# Side-chain swaps in a nanobody modelled against a GCN5-related N-acetyltransferase

Target, a GCN5-related N-acetyltransferase from Exiguobacterium: MGTIFLRPYQLSDAEQLLELNVKNQLHFEYWMPVKPQANAYTLTKQQERIEQMMENSLSDRSYAFGVFLTENNQLIGDVSAVFVERFPAETCMIGYQLDREHNGKGIMAEAVRQAARILFETHQFHRLRAEVMPENIGSIRVLEKVGFRREGLAKKSLYINGAWEDFILFALLKEEFLFD

Starting nanobody (VHH): EVQLVESGGGLVQPGGSLRLSCAASGRTSYRQPEAWFRQAPGQEREFVAGIYLSDGSTLYADSVRGRFTNSRDNSKNTLYLQMNSLRAEDTAVYYCAAELLLRNVYNLGFWWEIYWGQGTLVTVSS

Predicted structure:
Amino acid sequence: MGTIFLRPYQLSDAEQLLELNVKNQLHFEYWMPVKPQANAYTLTKQQERIEQMMENSLSDRSYAFGVFLTENNQLIGDVSAVFVERFPAETCMIGYQLDREHNGKGIMAEAVRQAARILFETHQFHRLRAEVMPENIGSIRVLEKVGFRREGLAKKSLYINGAWEDFILFALLKEEFLFD
Amino acid sequence: EVQLVESGGGLVQPGGSLRLSCAASGRTSYRQPEAWFRQAPGQEREFVAGIYLSDGSTLYADSVRGRFTNSRDNSKNTLYLQMNSLRAEDTAVYYCAAELLLRNVYNLGFWWEIYWGQGTLVTVSS
């Protein structure tokens, strides 16, 4: 129906996940405060990651959804929910990444919206949160298009590439989400 | 780079006891070991015991429940496996593992990484 669909990772996705990560290695790694291991880009390591994501989902510790093109089932990114806190918070933090060739086409906003629907309806979260560097205008726009609200600024909260960086705090409540 | 170092393996008679240790080498304490696995010759690696850092709860494989105790000394960043009532089928190389959630702060991605130790051999034989 739409341009993309989301589903949990399966072990059969390991080759596509490897291709995605190798293709985007420099782009993804530059903004990681802690870098992946030297052997991170092997098929075996992708299988291990998928197995861990499946186990964490079964135990309600985290969730991850591959983002696939409807036309050819190509894996182009993912949306994840981490730091799951159940009663009395019922909150998680979302993150997302997209293949560089698919940036700027409204795809990530649609992926985040689809993930939010799953998290609110299937997993019964009350609140989703996200953290974005102020200079990351693209991610700010993605979150605002989905309906996230700014709730504050975490000053100098994370050390990255030689500096302590600020993060804008965003949240979306289930009652604020437009399920249409 | 984080490395996990297991120690305490050796030869022990059936019914005996052995205590394994796993320490993270290097400077980072947020890459703490949390699980034990083992691999016998010709077999796939199997889960033995784990401890969840978030709430401290422990899990054991059915084959070791009641005989093995997984514990942690947070001040030393060290995971221990106390193995009692050892049996021949416990013979294996024992590995510790740490799970770390890596983060891409610009694209907002999250990346699970599993770190494995080199292993320590436990032989249970008469």
């Amino acid at each position: 129906m739409g341009t993309i669909f989301l589903r949990p990772y399966q072990l059969s996705d390991a080759e596509q996940l490897l291709e995605l990560n190798v293709k985007n290695q420099l782009h993804f790694e530059y903004w990681m405060p802690v870098k992946p291991q030297a052997n991170a880009y092997t098929l075996t390591k992708q299988q291990e990651r998928i197995e861990q994501m499946m186990e964490n989902s079964l135990s309600d510790r985290s969730y991850a959804f591959g983002v696939f093109l409807t036309e050819n089932n190509q894996l182009i990114g993912d949306v994840s929910a981490v730091f799951v806190e159940r009663f009395p918070a019922e909150t998680c933090m979302i993150g997302y990444q997209l293949d560089r060739e698919h940036n700027g086409k409204g795809i990530m906003a649609e992926a985040v919206r689809q993930a939010a629907r799953i998290l609110f309806e299937t997993h019964q979260f009350h609140r989703l949160r996200a953290e974005v560097m102020p200079e990351n205008i693209g991610s700010i726009r993605v979150l605002e298009k989905v309906g996230f609200r700014r709730e504050g600024l975490a000053k100098k909260s994370l050390y990255i590439n030689g500096a302590w960086e600020d993060f804008i705090l965003f949240a979306l409540l289930k009652e604020e989400f437009l399920f249409d | 780079e984080v490395q996990l170092v297991e120690s305490g393996g050796g030869l022990v008679q059936p019914g005996g006891s052995l205590r394994l240790s796993c320490a993270a080498s290097g400077r980072t304490s947020y890459r703490q070991p949390e699980a034990w696995f083992r691999q016998a010759p010709g077999q796939e690696r199997e889960f033995v015991a784990g401890i969840y850092l978030s709430d401290g709860s422990t899990l054991y494989a059915d084959s070791v429940r009641g005989r093995f105790t997984n514990s942690r000394d947070n001040s030393k960043n060290t995971l221990y496996l106390q193995m009692n009532s050892l049996r021949a089928e416990d013979t294996a190389v024992y590995y510790c593992a740490a799970e770390l959630l890596l983060r891409n702060v610009y694209n907002l991605g999250f990346w699970w990484e599993i770190y494995w130790g080199q292993g320590t051999l436990v032989t249970v034989s008469s």

The site combined target strands (Val82, Met93, Gly95, Tyr96, Glu131), helices (Phe28, Trp31, Glu48, Gln52) and loops (Met32 to Gln37, Arg61, Asn136). The starting binder engaged it mainly through CDR3. All structures were computed, so every binding effect described here is a prediction, not a measurement. Residues are numbered sequentially along each chain, not by an antibody scheme, and all swaps are in the binder.

## 1. R103K

R103K was predicted to render the binder far less potent than the starting design. Arg103, in CDR3, had formed a salt bridge with target Glu131. Lysine keeps the charge with a shorter reach, but this candidate could not be placed reliably on the target, leaving no contacts to explain the drop.

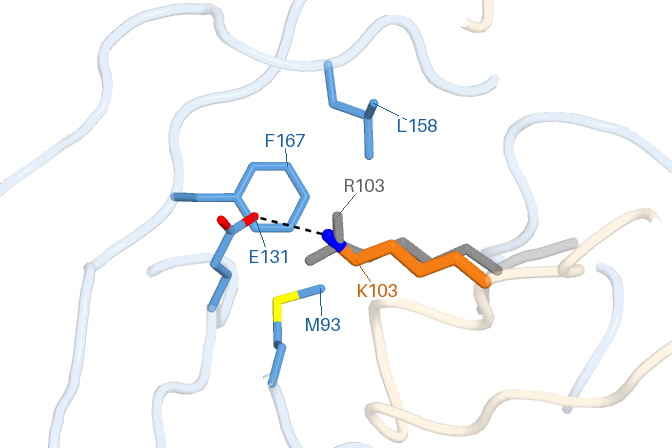
R103K near target Met93, Glu131, Leu158 and Phe167, with the old side chain gray, the new one orange and target residues blue. These views use one predicted model apiece and draw its polar contacts as dashes; the description keeps to bonds found in a majority of the models.

## 2. Y106R

With Y106R, the binder was expected to bind far less tightly. Tyr106, in CDR3, had rested against target Trp31 and Asn136, its backbone hydrogen-bonded to the latter. Modelling found no dependable binding arrangement for the candidate, so the cause remained unclear.

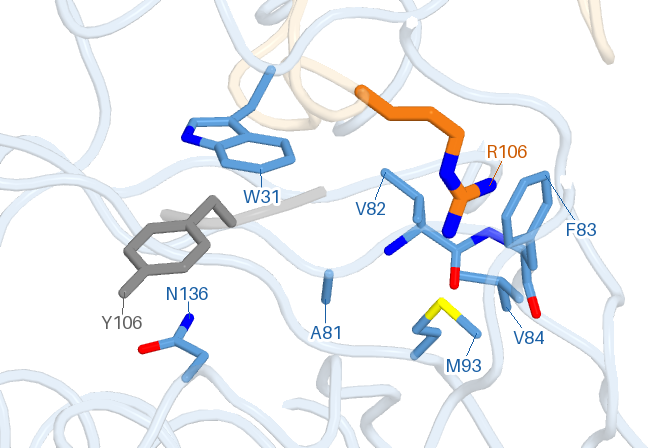
Y106R, overlaid on the earlier design's pose, near target Trp31, Val82, Phe83 and Asn136.

## 3. G109T

With G109T, the binder was predicted to bind more avidly, and this became the best design so far. Gly109, in CDR3, had shared a backbone hydrogen bond with target Tyr96. Threonine instead hydrogen-bonded to target Gln25 and packed against it and Gln97. Binder Asn107 also bonded to Gln25, while binder Val105 and Leu108 reached target Met133 and Ser139, respectively. A small polar side chain probably suited the nearby glutamines and helped seat the loop.

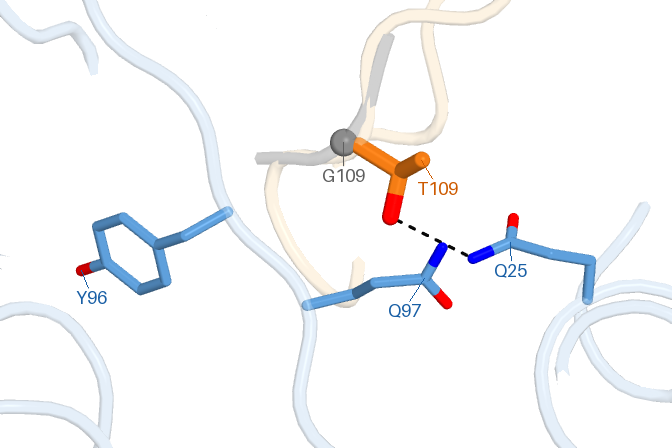
G109T beside target Gln25, Tyr96 and Gln97.

## 4. Y52F

Swapping in Y52F left an about equally good binder in the predictions, and was not kept. Tyr52, in CDR2, had lain against target Glu55 and Arg61, which phenylalanine only grazed. The hydroxyl apparently contributed little.

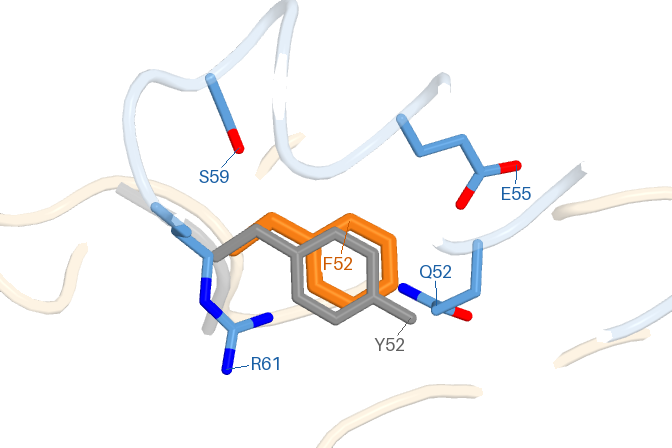
Y52F near target Gln52, Glu55, Ser59 and Arg61.

## 5. Y52W + I114R

Under Y52W + I114R, predicted affinity went up, and both swaps were carried forward. Trp52 kept the packing on target Arg61 but not Glu55. In CDR3, Arg114 retained isoleucine's backbone hydrogen bonds to target Gln37 and Lys45 and its contact with Gln52, trading packing on Glu48 for a salt bridge with Glu55. Binder Glu99 left target Gln52 and sat near the similarly charged Glu55. A positive charge plausibly suited this acidic helix face, although neither swap was tested alone.

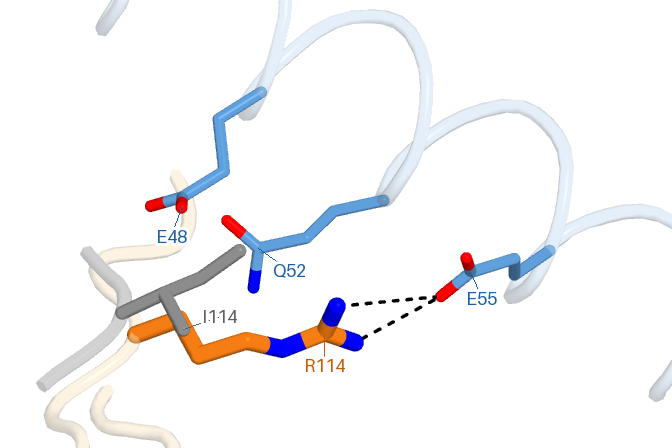
I114R beside target Glu48, Gln52 and Glu55.

## 6. R103H + L108V

As for R103H + L108V, the binder ended up binding worse in the model, and the pair was dropped. His103 lost the salt bridge to target Glu131 and only brushed Pro33 and Leu158, where arginine had packed. Val108, also in CDR3, still held target Tyr96 but no longer reached Val132 or Ser139. Binder Asn104 and Asn107 also lost hydrogen bonds. Either shorter side chain could have been responsible.

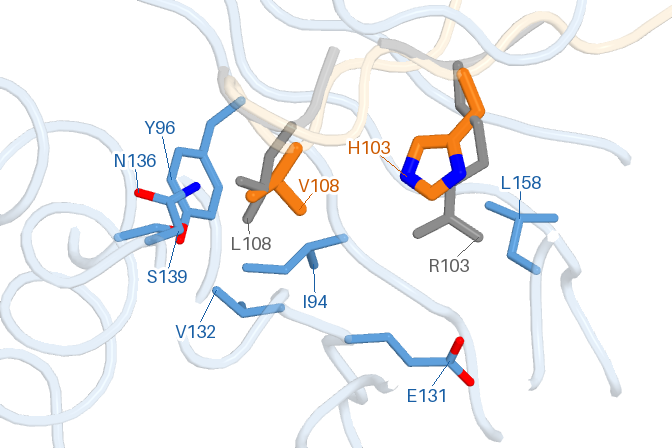
R103H + L108V near target Tyr96, Glu131, Val132, Ser139 and Leu158.

## 7. F110I

F110I was predicted to make the binder less potent than the best design so far, and was discarded. Phe110, in CDR3, had covered target Val82, Met93 and Gly95. Isoleucine added Ser80 but lost Met93, and binder Arg103, Asn104 and Val105 shed contacts despite gains elsewhere. A flat ring probably covered these strands better than a branched chain.

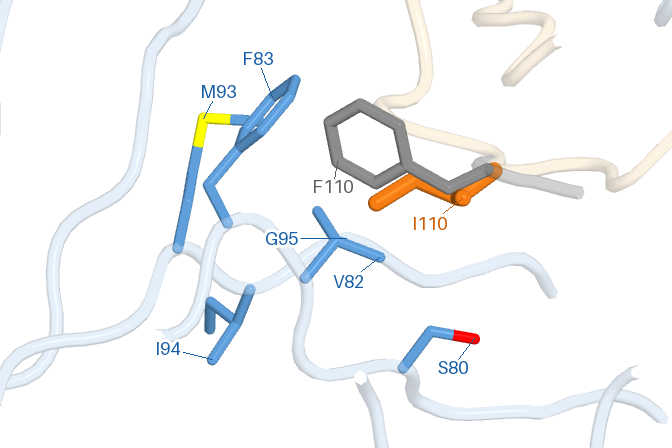
F110I against target Ser80, Val82, Met93 and Gly95.

## 8. R103K

With R103K, now on the design carrying Trp52, Thr109 and Arg114, the binder was expected to bind about as tightly. Lysine exchanged the salt bridge to target Glu131 and packing on Pro33 and Leu158 for glancing contacts. The bridge therefore seemed dispensable here, perhaps because the rest of the interface held the binder in place. Arg103 stayed.

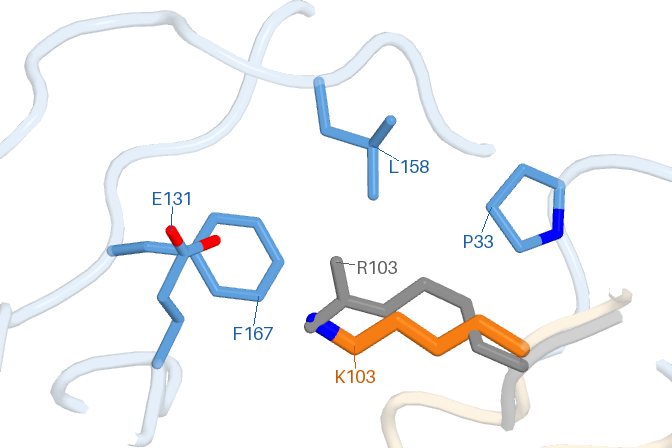
R103K near target Pro33, Glu131, Leu158 and Phe167.

## 9. Y106R

With Y106R on that same design, the binder was predicted to bind much as before. Like tyrosine, arginine lay against target Phe28 and Trp31 and kept the backbone hydrogen bond to Asn136. Its long chain and flat tip could apparently stand in for the ring here, though they had not in the starting design. Tyr106 stayed.

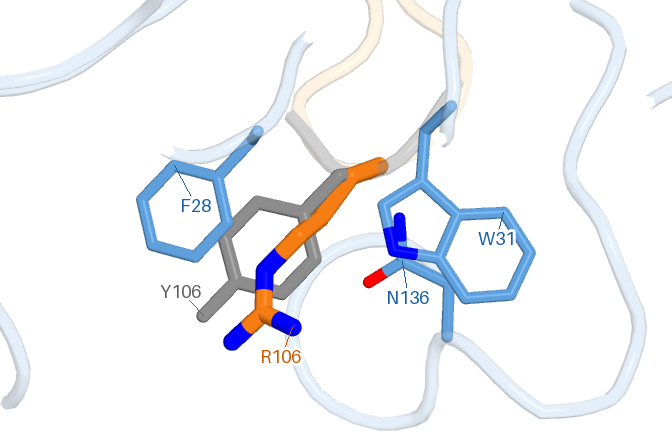
Y106R beside target Phe28, Trp31 and Asn136.

## 10. E34R

Swapping in E34R gave a weaker predicted binder, and was not kept. Glu34, in CDR1, had formed a salt bridge with target Arg61, whereas arginine made no lasting contact. Binder Leu100 also came away from target Val34. Reversing the charge near Arg61 was the likely cause.

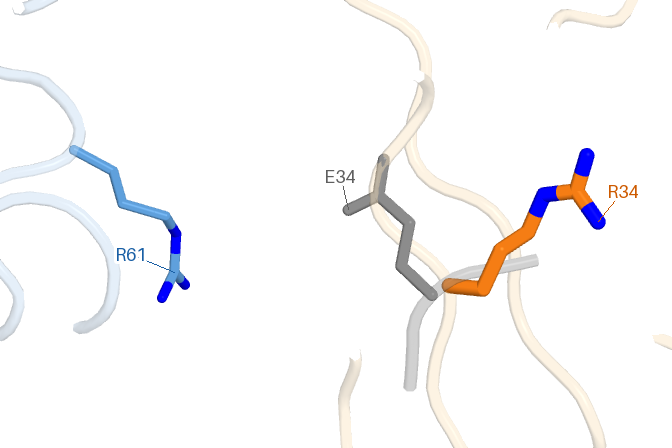
E34R near target Arg61.

## 11. L108Y

Under L108Y, computed affinity went down, so Leu108 remained. Tyrosine preserved leucine's contacts with target Tyr96, Val132 and Ser139, added packing on Glu131 and Asn136, and hydrogen-bonded to Asn136 and the Met133 backbone. Binder Leu100 lost target Val34. The richer contacts did not explain the decline, although accommodating a bulky polar ring may have carried a cost.

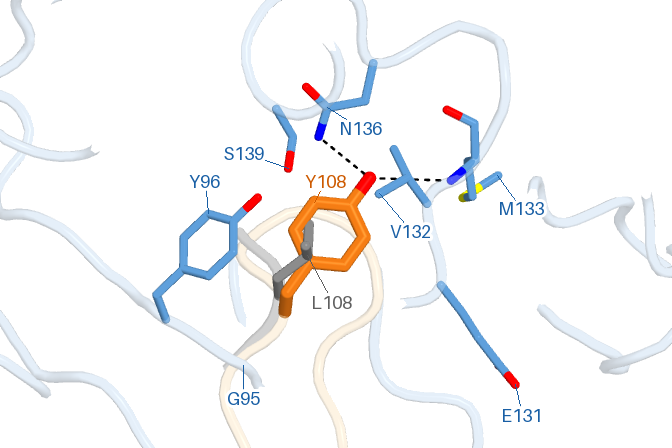
L108Y among target Tyr96, Glu131, Val132, Met133, Asn136 and Ser139.

## 12. L102Y + W112S

As for L102Y + W112S, both in CDR3, predicted binding ended up far worse, and the pair was dropped. Tyr102 kept leucine's contacts with target Met32, Val34 and Pro36 and added Lys35. Trp112 had spanned target Gln52, Asn56, Arg61 and Ser62, hydrogen-bonding to the last, while serine merely skimmed Arg49 and Gln52. Binder Leu101 also lost target Val82. Removing the large ring looked the likelier cause, but the swaps were not separated.

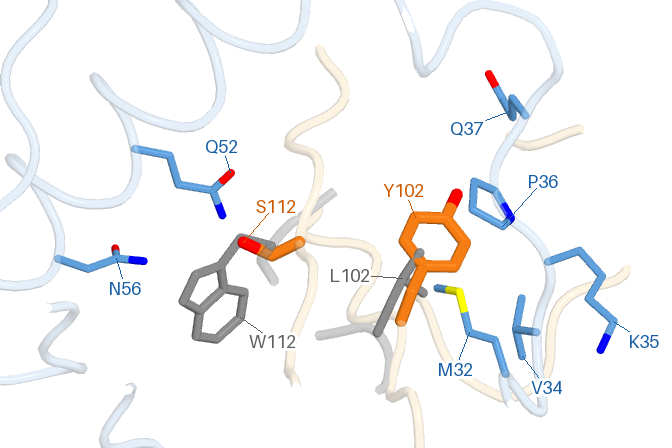
L102Y + W112S near target Met32, Val34, Lys35, Pro36, Gln52 and Asn56.

## 13. P33K

P33K was predicted to render the binder more potent, and gave a new best design so far. Binder Pro33, in CDR1, had made no stable contact, and lysine only lightly met target Glu55 and Asn56. Binder Arg27, Trp52 and Ser54 gained contacts with target Val34, Asn56 and Arg61, respectively, while losses included the salt bridge from binder Glu99 to Arg61. The benefit may have come from a freer backbone or from positive charge near Glu55.

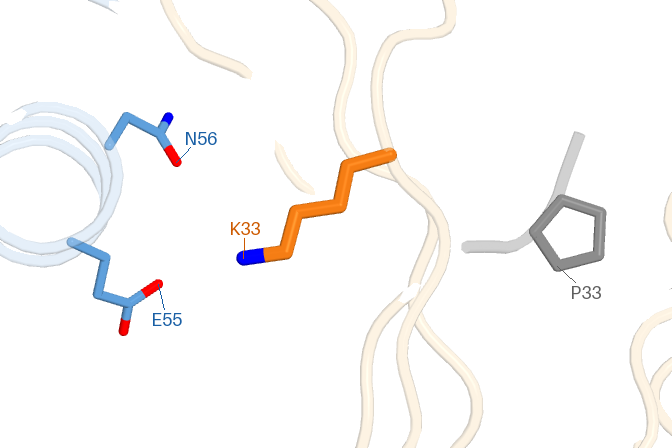
P33K near target Glu55 and Asn56, with the old binder overlaid on the new pose.

## 14. F110L

With F110L, the binder was expected to bind less tightly, so Phe110 stayed. Leucine kept target Val82 and reached Ser80 but lost Phe83, Met93 and Gly95. As with isoleucine, hydrophobicity alone seemed unable to replace the ring's breadth.

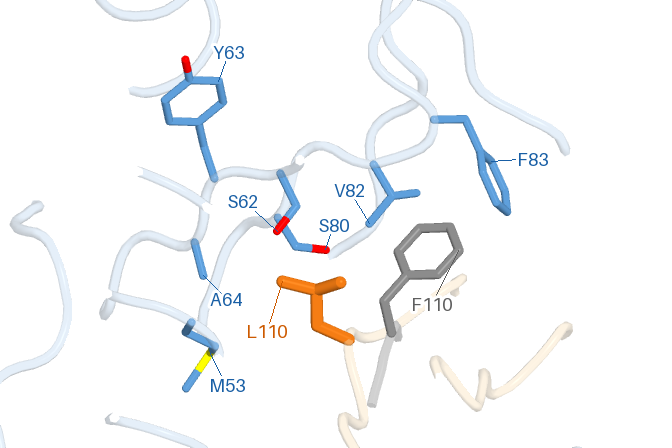
F110L near target Ser80, Val82 and Phe83.

## 15. R27S + L108M

With R27S + L108M, the modelled binder bound about as avidly as before, and neither swap was kept. Ser27, in CDR1, gave up arginine's packing on target Val34. Met108 retained the backbone bond to target Tyr96, but its packing moved from Tyr96 and Val132 to Gly95, Glu131 and Phe167. The effects were either small or offsetting.

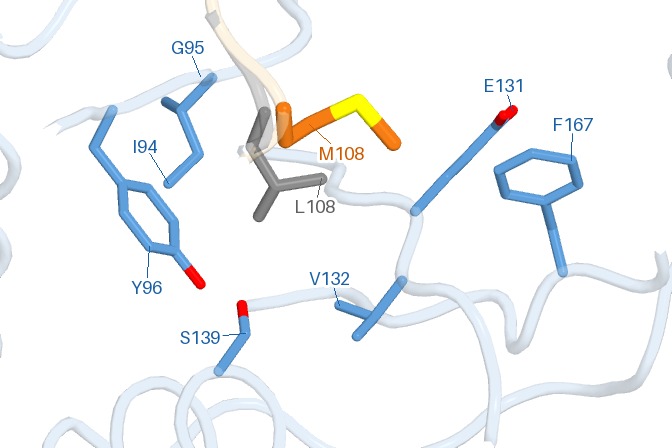
L108M among target Gly95, Tyr96, Glu131, Val132 and Phe167.

## 16. R103K

Swapping R103K into the Lys33 design left an about equally good predicted binder, and was not adopted. The salt bridge with target Glu131 again disappeared, leaving faint contacts with target Trp31, Met32, Pro33 and Leu158. This supported the view that the bridge mattered little in the later designs.

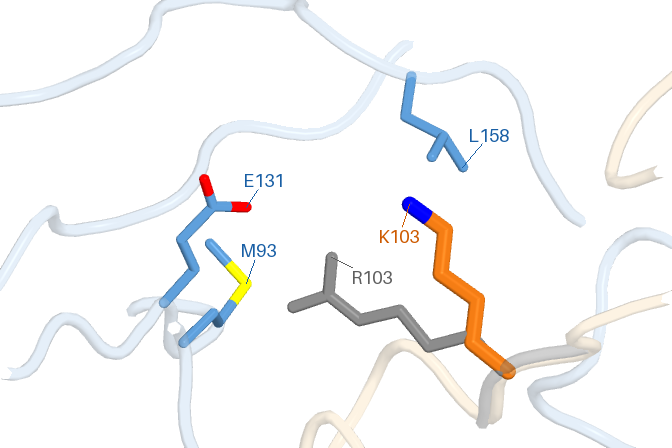
R103K near target Met93, Glu131 and Leu158.

## 17. L108M

Under L108M alone, predicted affinity held roughly steady, and leucine was retained. Methionine packed against target Glu131 and Phe167 instead of Tyr96 and Val132, this time without the backbone bond to Tyr96. Binder Trp111 gained target Met32. A flexible nonpolar chain apparently found comparable packing nearby.

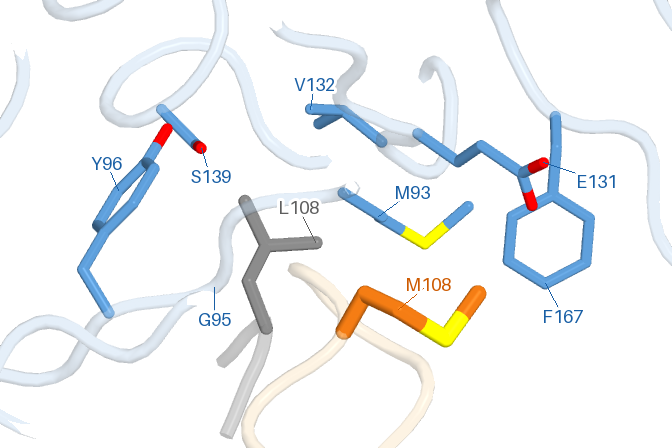
L108M near target Tyr96, Glu131, Val132 and Phe167.

## 18. Y106R

As for Y106R in the Lys33 design, predicted binding ended up about the same, and tyrosine was retained. Arginine kept target Trp31 and the backbone bond to Asn136 but lost packing on Met133, Glu135 and Asn136. Those extra ring contacts seemed to add little.

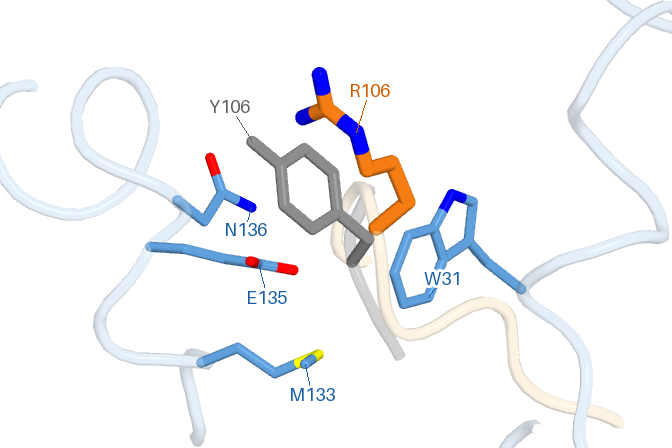
Y106R beside target Trp31, Met133, Glu135 and Asn136.

## The final design and what the target wants

The best design overall was candidate 13, carrying P33K + Y52W + G109T + I114R. It had a confidently modelled interface and was predicted to bind far better than the start.

Final sequence: EVQLVESGGGLVQPGGSLRLSCAASGRTSYRQKEAWFRQAPGQEREFVAGIWLSDGSTLYADSVRGRFTNSRDNSKNTLYLQMNSLRAEDTAVYYCAAELLLRNVYNLTFWWERYWGQGTLVTVSS

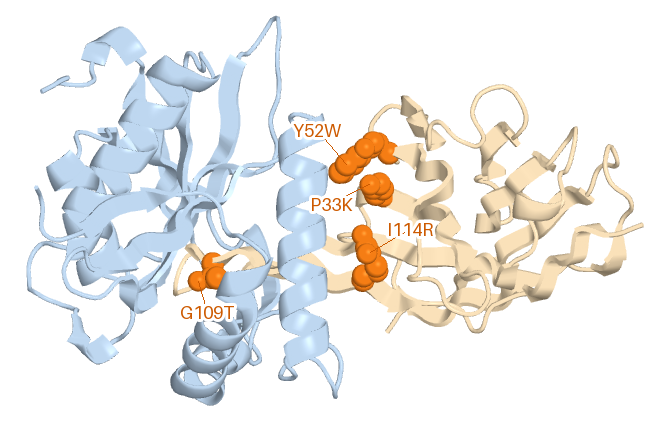
The final complex, with the target pale blue, the binder pale orange and side chains that differ from the start as orange spheres.

The predictions favored an interface carried by CDR3: an aromatic ring at binder position 110 over the target strands, a small polar threonine at 109 beside target Gln97, and leucine or methionine at 108 near target Tyr96 and Glu131. Binder Leu101, Val105, Trp111 and Glu113 also made close contacts but were never varied. Around target Glu55 and Arg61, the models favored complementary charge, with binder Glu34 retained, Lys33 added, and Arg114 introduced together with Trp52.

The predictions argued against branched aliphatic residues at 110, tyrosine at 108, charge reversal at 34, and the pairs R103H + L108V and L102Y + W112S, making Leu102 and Trp112 prudent to keep. Arg103 and Tyr106 remained the safer choices, since lysine at 103 and arginine at 106 were tolerated only after the interface had improved elsewhere.